A tryptophan on a helix of the phage tail tape measure protein from Hyphomicrobiales marked this binding site, which extended onto a largely hydrophobic loop near the end of the chain.

Target sequence: MAFSFDINGTVNALVSAIQKQAKQGWTTISTLVAQQAKMMAQQAAWIAESSVAGALKNDAVLQHLFVDQLADSVRNLAADIAALTILTIEKVWNAAVNVLWTAINKVLSSASMGILALPAL

Starting nanobody: QVQLQESGGGLVQPGGSLRLSCAASGFTFSFATIGWVRQAPGEGREWVSAIFGGGDVTYYADSVKGRFTIARDNVKNTLYLLMDSLKSDDTAVYYCARIKLGRMLSYESVIYWGQGTQVTVSS

A model of the two together, with the target as the first chain:
């Protein structure tokens, strides 16, 4: 069975989750968030789909590397947003990693591949 | 200090039901990825089910899908495994296990183990 990651749904969920935290500060970060959400959703899609039926399926070391890269992308986004708004790094991090890891884990769970735990900030 | 304490094991007839509990302390329970590993006599350990921290995504081994339900109570910091339609093949020691942050569900990723609770399915 082919498993596919919902890229557009994940982008929308990321944007919505950060927008909800930002409130008045949203206009300052909206372009940054939209661009970064697209990139991170594509990274997450590749990790999820490649873990099921690709380069990462039997390579835990390589999988861990790309998962760490995604976590770093979120850390960088959180730092950029915190520098531009009153949001804390932790609030942006929690909102974004919950969306991304939930989306990855929906694919992994559907394929009976397991669960990927939330990363540390 | 982290503690995982299982309870609810026992002897049950085939087709019966049982609820296991795992009381957790010493960490932020709602963010943990935590689950159940079982070990039958003379066998290796097998992940039965797990629940993702930060959401409600669950994992089940194929052998237990439709029969077992994992749940957590973040107010009581307690993980549950509801086991229905039990079979003799389900006889094992059941361990509560928490995995390392950022890691895939595997035996090597377990950072904390409970003491285990015996489940015996026998007629």
């Amino acid at each position: 069975m082919a498993f596919s990651f919902d890229i557009n749904g994940t982008v929308n969920a990321l944007v919505s989750a950060i927008q909800k935290q930002a409130k008045q500060g949203w206009t300052t970060i909206s372009t940054l968030v939209a661009q970064q959400a697209k990139m991170m959703a594509q990274q997450a899609a590749w990790i999820a789909e490649s873990s099921v039926a690709g380069a990462l399926k039997n390579d835990a070391v390589l999988q861990h590397l790309f998962v760490d890269q995604l976590a770093d992308s979120v850390r960088n986004l959180a730092a950029d947003i915190a520098a531009l708004t009153i949001l804390t790094i932790e609030k942006v991090w929690n909102a974004a990693v919950n969306v991304l890891w939930t989306a990855i884990n929906k694919v992994l769970s559907s394929a009976s591949m397991g669960i990927l735990a939330l990363p540390a900030l | 200090q982290v503690q995982l304490q299982e309870s609810g094991g026992g002897l049950v007839q085939p087709g019966g039901s049982l609820r296991l509990s795992c009381a957790a302390s010493g960490f932020t329970f709602s963010f943990a990825t935590i689950g159940w590993v079982r070990q039958a006599p003379g066998e290796g350990r097998e992940w039965v089910s797990a629940i993702f921290g930060g959401g409600d995504v669950t994992y089940y081994a194929d052998s237990v899908k439709g029969r077992f339900t994992i749940a957590r109570d973040n107010v009581k910091n307690t993980l549950y495994l509801l086991m229905d339609s039990l079979k003799s093949d389900d006889t094992a020691v059941y361990y509560c296990a928490r995995i390392k942050l950022g890691r895939m569900l595997s035996y090597e990723s377990v950072i904390y183990w409970g003491q285990g609770t015996q489940v015996t399915v026998s007629s």

All structures were computed, and each outcome came from comparing predicted interfaces rather than from measurement. Numbering is sequential along each chain and follows no antibody scheme.

Initially, the binder's CDR2 lay against that tryptophan, W101, while CDR3 paired with the backbone of the target loop. The best design at each stage served as the parent sequence.

## Round 1: F31->Y

With F31->Y in CDR1, the nanobody was predicted to bind far better. Phenylalanine had only grazed target L118. Tyrosine packed against target L118 and P119 and hydrogen-bonded to W93 and the P119 backbone, so its added hydroxyl probably anchored the ring between helix and loop. The replacement was kept.

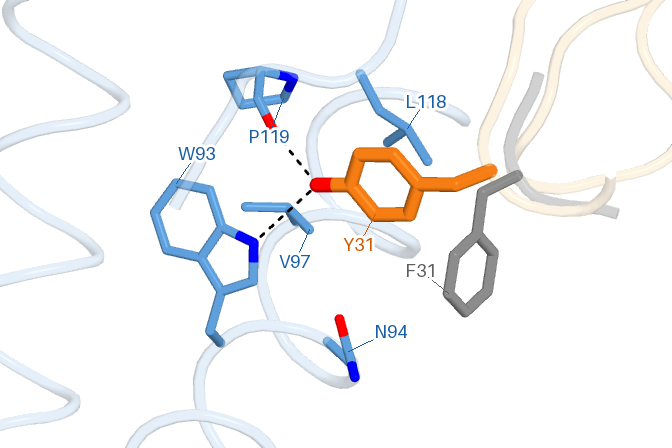
F31->Y, with the old side chain gray, the new one orange, and target residues including W93, L118 and P119 blue. The close-ups each come from a single predicted structure, whose polar contacts are dashed; the description keeps to bonds found in a majority of the models.

## Round 2: F52->D

The CDR2 replacement F52->D made predicted binding far worse. The ring had lain across target W101, T102, N105, I115 and L118. The variant could not be placed reliably, plausibly because a short, charged side chain suited this largely nonpolar patch poorly.

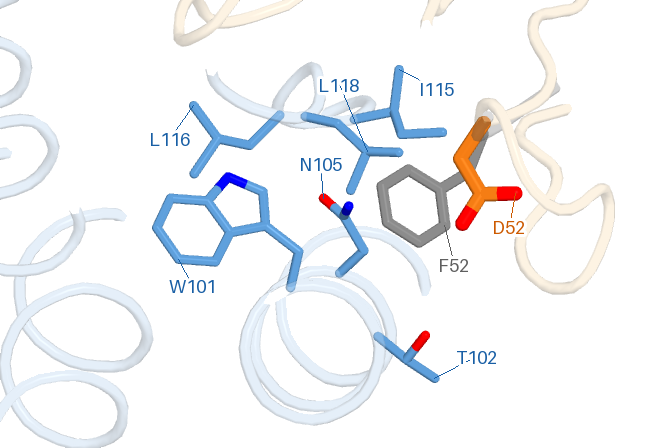
F52->D beside target W101, T102, N105 and I115.

## Round 3: T33->M/L105->M

The T33->M/L105->M variant was predicted to bind far worse. In CDR1, T33 had touched target I115 and A117; in CDR3, L105 had met target G114 and paired with the I115 backbone. No dependable arrangement emerged. A longer side chain at 33 may have crowded the loop, but neither replacement was tested alone.

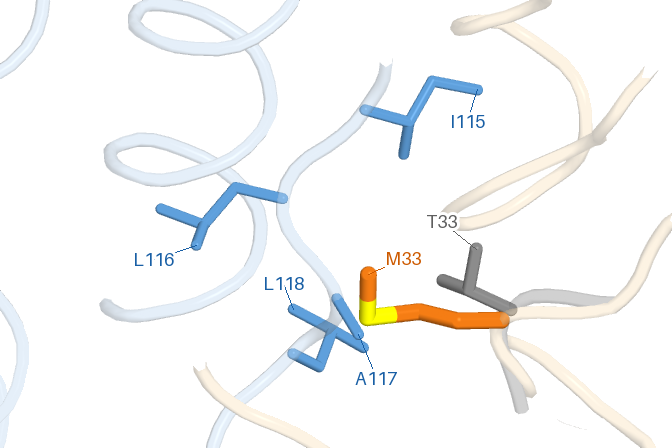
T33->M overlaid on the parent's pose, near target I115 and A117.

## Round 4: G54->R/R103->A

Combining G54->R/R103->A gave far worse predicted binding. Binder G54, in CDR2, had skirted target N98, T102 and L118, while R103, in CDR3, had bonded to target A117 backbone to backbone. The variant's placement was uncertain, and added bulk at 54 could not be separated from the change at 103.

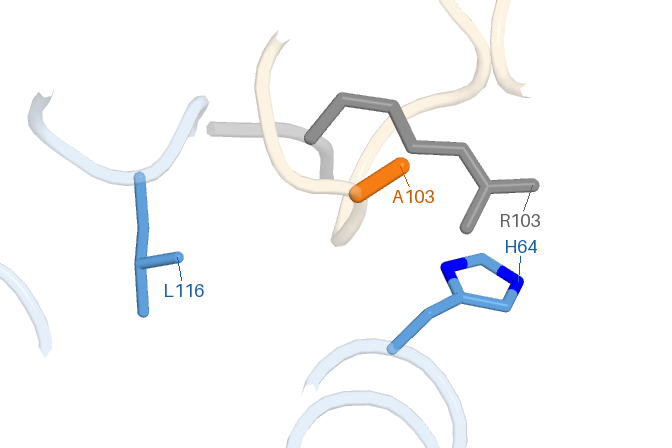
R103->A near target H64 and L116.

## Round 5: Y31->F/R103->S

After Y31->F/R103->S, the design was expected to bind far worse. No trustworthy complex was obtained. Removing the hydroxyl that had reached target W93 and P119 reversed round 1 and probably contributed, although serine at binder position 103 may have added to the loss.

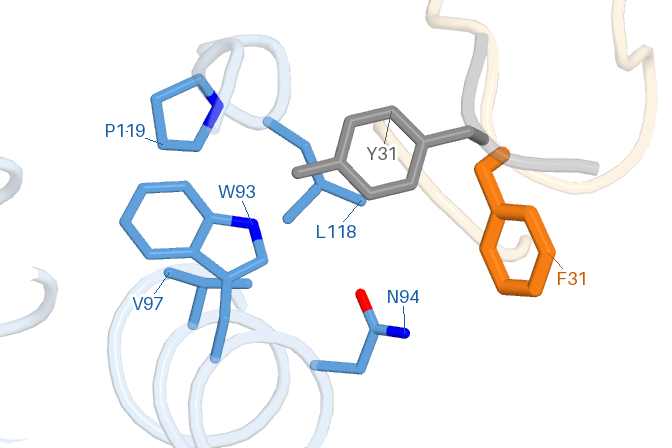
Y31->F overlaid on the parent's pose, near target W93, L118 and P119.

## Round 6: G102->V

G102->V in CDR3 left modelled binding far worse. The glycine backbone had hydrogen-bonded to that of target A117 and L118. The variant found no convincing position, suggesting that this close pairing left little room for a branched side chain or required a conformation favored by glycine.

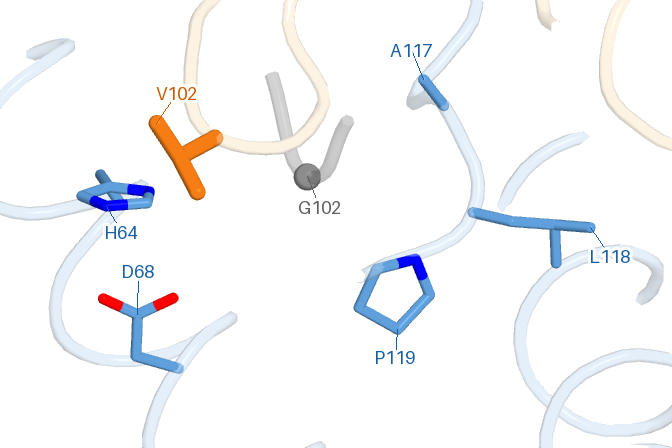
G102->V overlaid on the parent's pose, near target H64, A117 and L118.

## Round 7: F52->M

The F52->M variant was predicted to bind better. Methionine retained contact with target W101, T102, N105 and I115, though not L118. Elsewhere, binder V57 gained target T102 and binder Y59 gained target S112, while binder M104 left target Q63. A flexible hydrophobic chain may have let CDR2 settle more comfortably. This became the parent sequence.

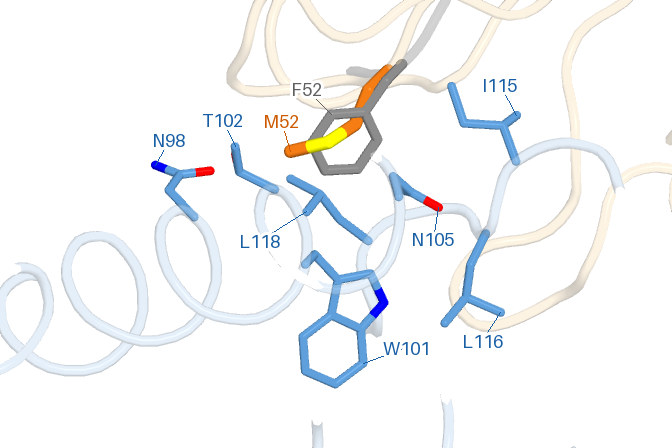
F52->M beside target W101, T102, N105 and I115.

## Round 8: Y31->I/L101->F

Predicted binding was worse with Y31->I/L101->F. Isoleucine lost the hydrogen bonds to target W93 and P119 and merely brushed L118. In CDR3, F101 reached target P119 as well as A120, but binder M52 lost target T102 and N105, and binder Y59 lost target S112. The missing tyrosine was a plausible cause, though not an isolated one.

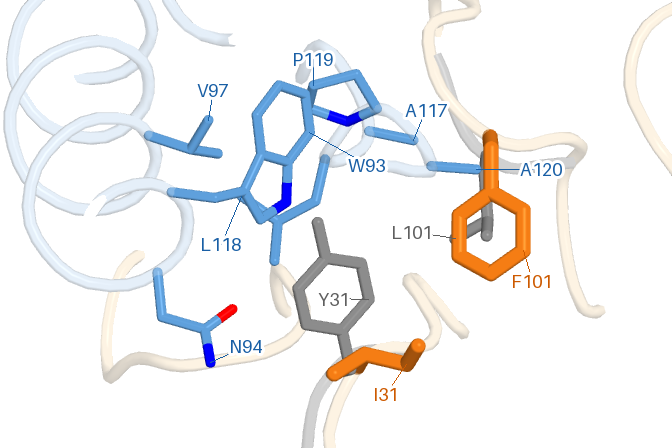
Y31->I/L101->F near target W93, L118, P119 and A120.

## Round 9: Y59->L

Y59->L in CDR2 produced a design expected to bind far worse. Tyrosine had rested on target S112 and G114, and the variant lacked a reliable binding geometry. A flat ring probably covered these small loop residues better than a shorter, branched leucine could.

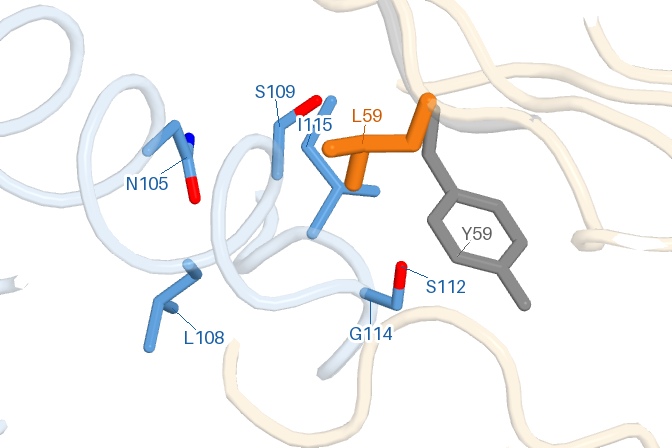
Y59->L overlaid on the parent's pose, near target S112, G114 and I115.

## Round 10: Y31->M

With Y31->M, computed binding was far worse. Methionine still packed against target L118 but gave up the P119 contacts and the hydrogen bond to W93. Hydrophobic contact alone apparently could not substitute for a hydroxyl held out on a rigid ring.

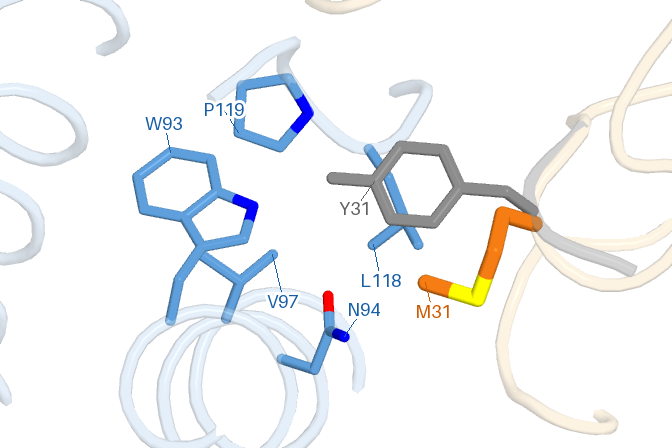
Y31->M beside target W93, L118 and P119.

## Round 11: Y107->V/I111->D

The CDR3 pair Y107->V/I111->D was predicted to make the nanobody bind better. Neither position touched the target consistently, before or after, and binder M52 lost its contact with target I115, so the contacts did not explain the gain. Both replacements entered the parent sequence, their separate contributions unknown.

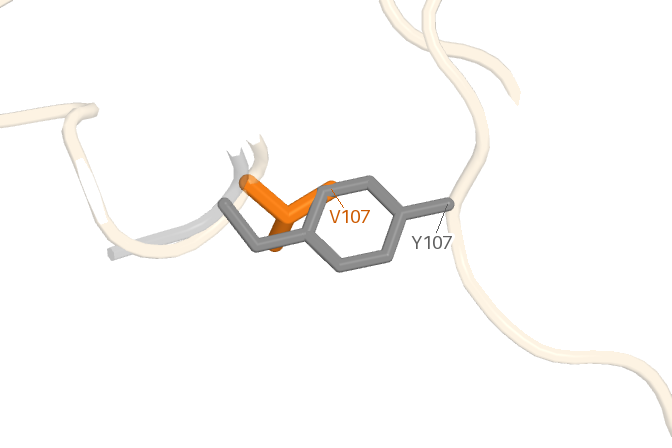
Y107->V, with no target residue close enough to be drawn.

## Round 12: M104->V

M104->V in CDR3 led to worse predicted binding. Methionine had spanned target L108, M113 and L116, whereas valine reached only L116, apparently too short for this hydrophobic cluster. Binder G102 also lost its backbone bond to target A117, although binder M52 regained target I115.

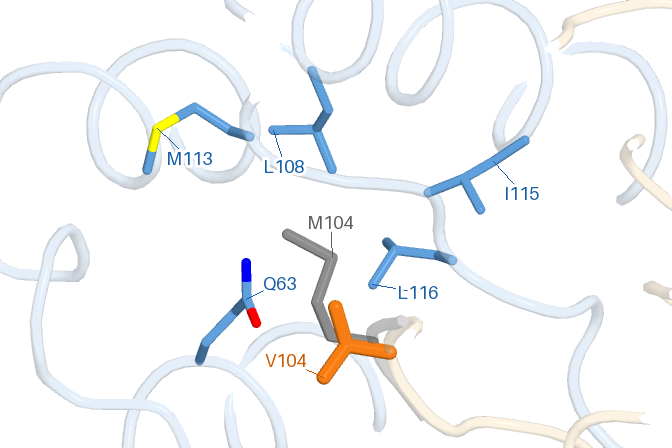
M104->V among target L108, M113 and L116.

## Round 13: Y31->F/R103->N

The design carrying Y31->F/R103->N was predicted to bind worse. Binder F31 stayed against target L118 but could not hydrogen-bond to W93 or P119. Binder N103 preserved the backbone bond to target A117 but lost arginine's packing against target H64. Round 1 pointed to the hydroxyl, although either loss could have mattered.

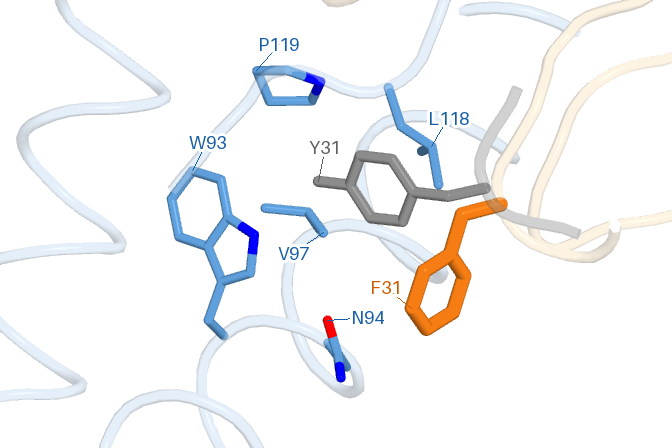
Y31->F beside target W93, L118 and P119.

## Round 14: V57->Y/G102->R

Modelled binding became far worse with V57->Y/G102->R. Binder V57 had nestled against target N105, K106 and I115, and the backbone of binder G102 had bonded to target H64, A117 and L118. The variant's orientation was unresolved. Crowding at 102 would agree with round 6, but the larger residue at 57 may also have interfered.

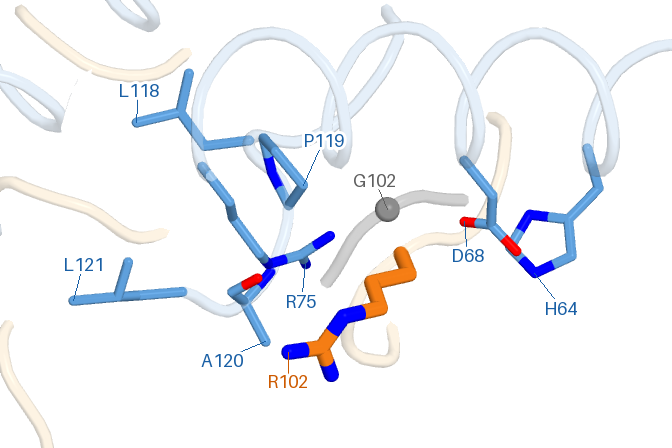
G102->R overlaid on the parent's pose, near target H64, D68 and L118.

## Round 15: G53->W

The CDR2 variant G53->W was expected to bind far worse. Glycine had scarcely met target L118, whereas tryptophan hydrogen-bonded to target N98 and packed against W101, A117 and L118. However, binder Y31 lost its bonds to target W93 and P119, and binder M52 lost target W101. The bulky ring seemed to displace contacts more valuable than those it made.

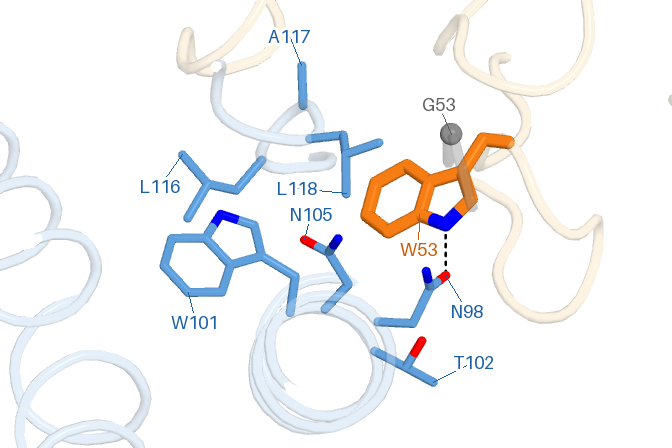
G53->W among target N98, W101, A117 and L118.

## Round 16: M52->D

M52->D resulted in worse predicted binding. Methionine had covered target W101, T102 and N105, while aspartate made only glancing contact with I115. As in round 2, a small carboxylate appeared a poor match for this surface.

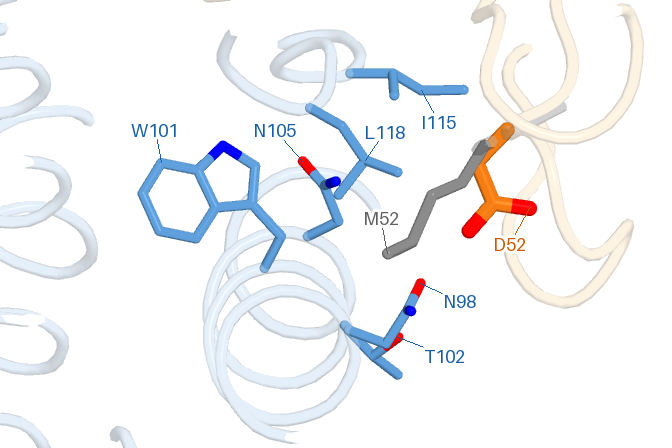
M52->D near target W101, T102, N105 and I115.

## What the predictions favored

The best design came from round 11. It carried F31->Y/F52->M/Y107->V/I111->D and was predicted to bind far better than the start, with a confidently modelled interface.

Final sequence: QVQLQESGGGLVQPGGSLRLSCAASGFTFSYATIGWVRQAPGEGREWVSAIMGGGDVTYYADSVKGRFTIARDNVKNTLYLLMDSLKSDDTAVYYCARIKLGRMLSVESVDYWGQGTQVTVSS

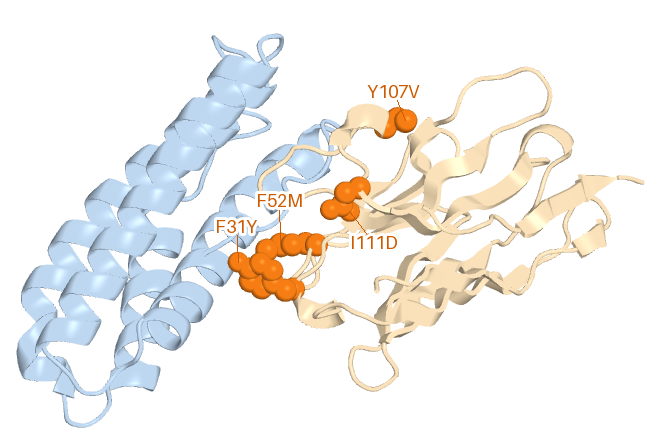
The final complex, with the target pale blue, the binder pale orange, and side chains differing from the start as orange spheres.

The predictions favored a binder that held both helix and loop. They preferred tyrosine at binder position 31, bridging target W93 and P119, and a hydrophobic residue at 52 against target W101, with methionine ahead of phenylalanine. They also favored an aromatic ring at 59, methionine's reach at 104, and glycine at 102, where CDR3 paired with the target backbone through binder residues 102, 103 and 105. Binder V107 and D111 were favored together, for reasons unresolved.

The changes to avoid, by these predictions, were removing the hydroxyl at 31, placing aspartate at 52, shortening the side chains at 59 or 104, and adding bulk at glycines 53 or 102.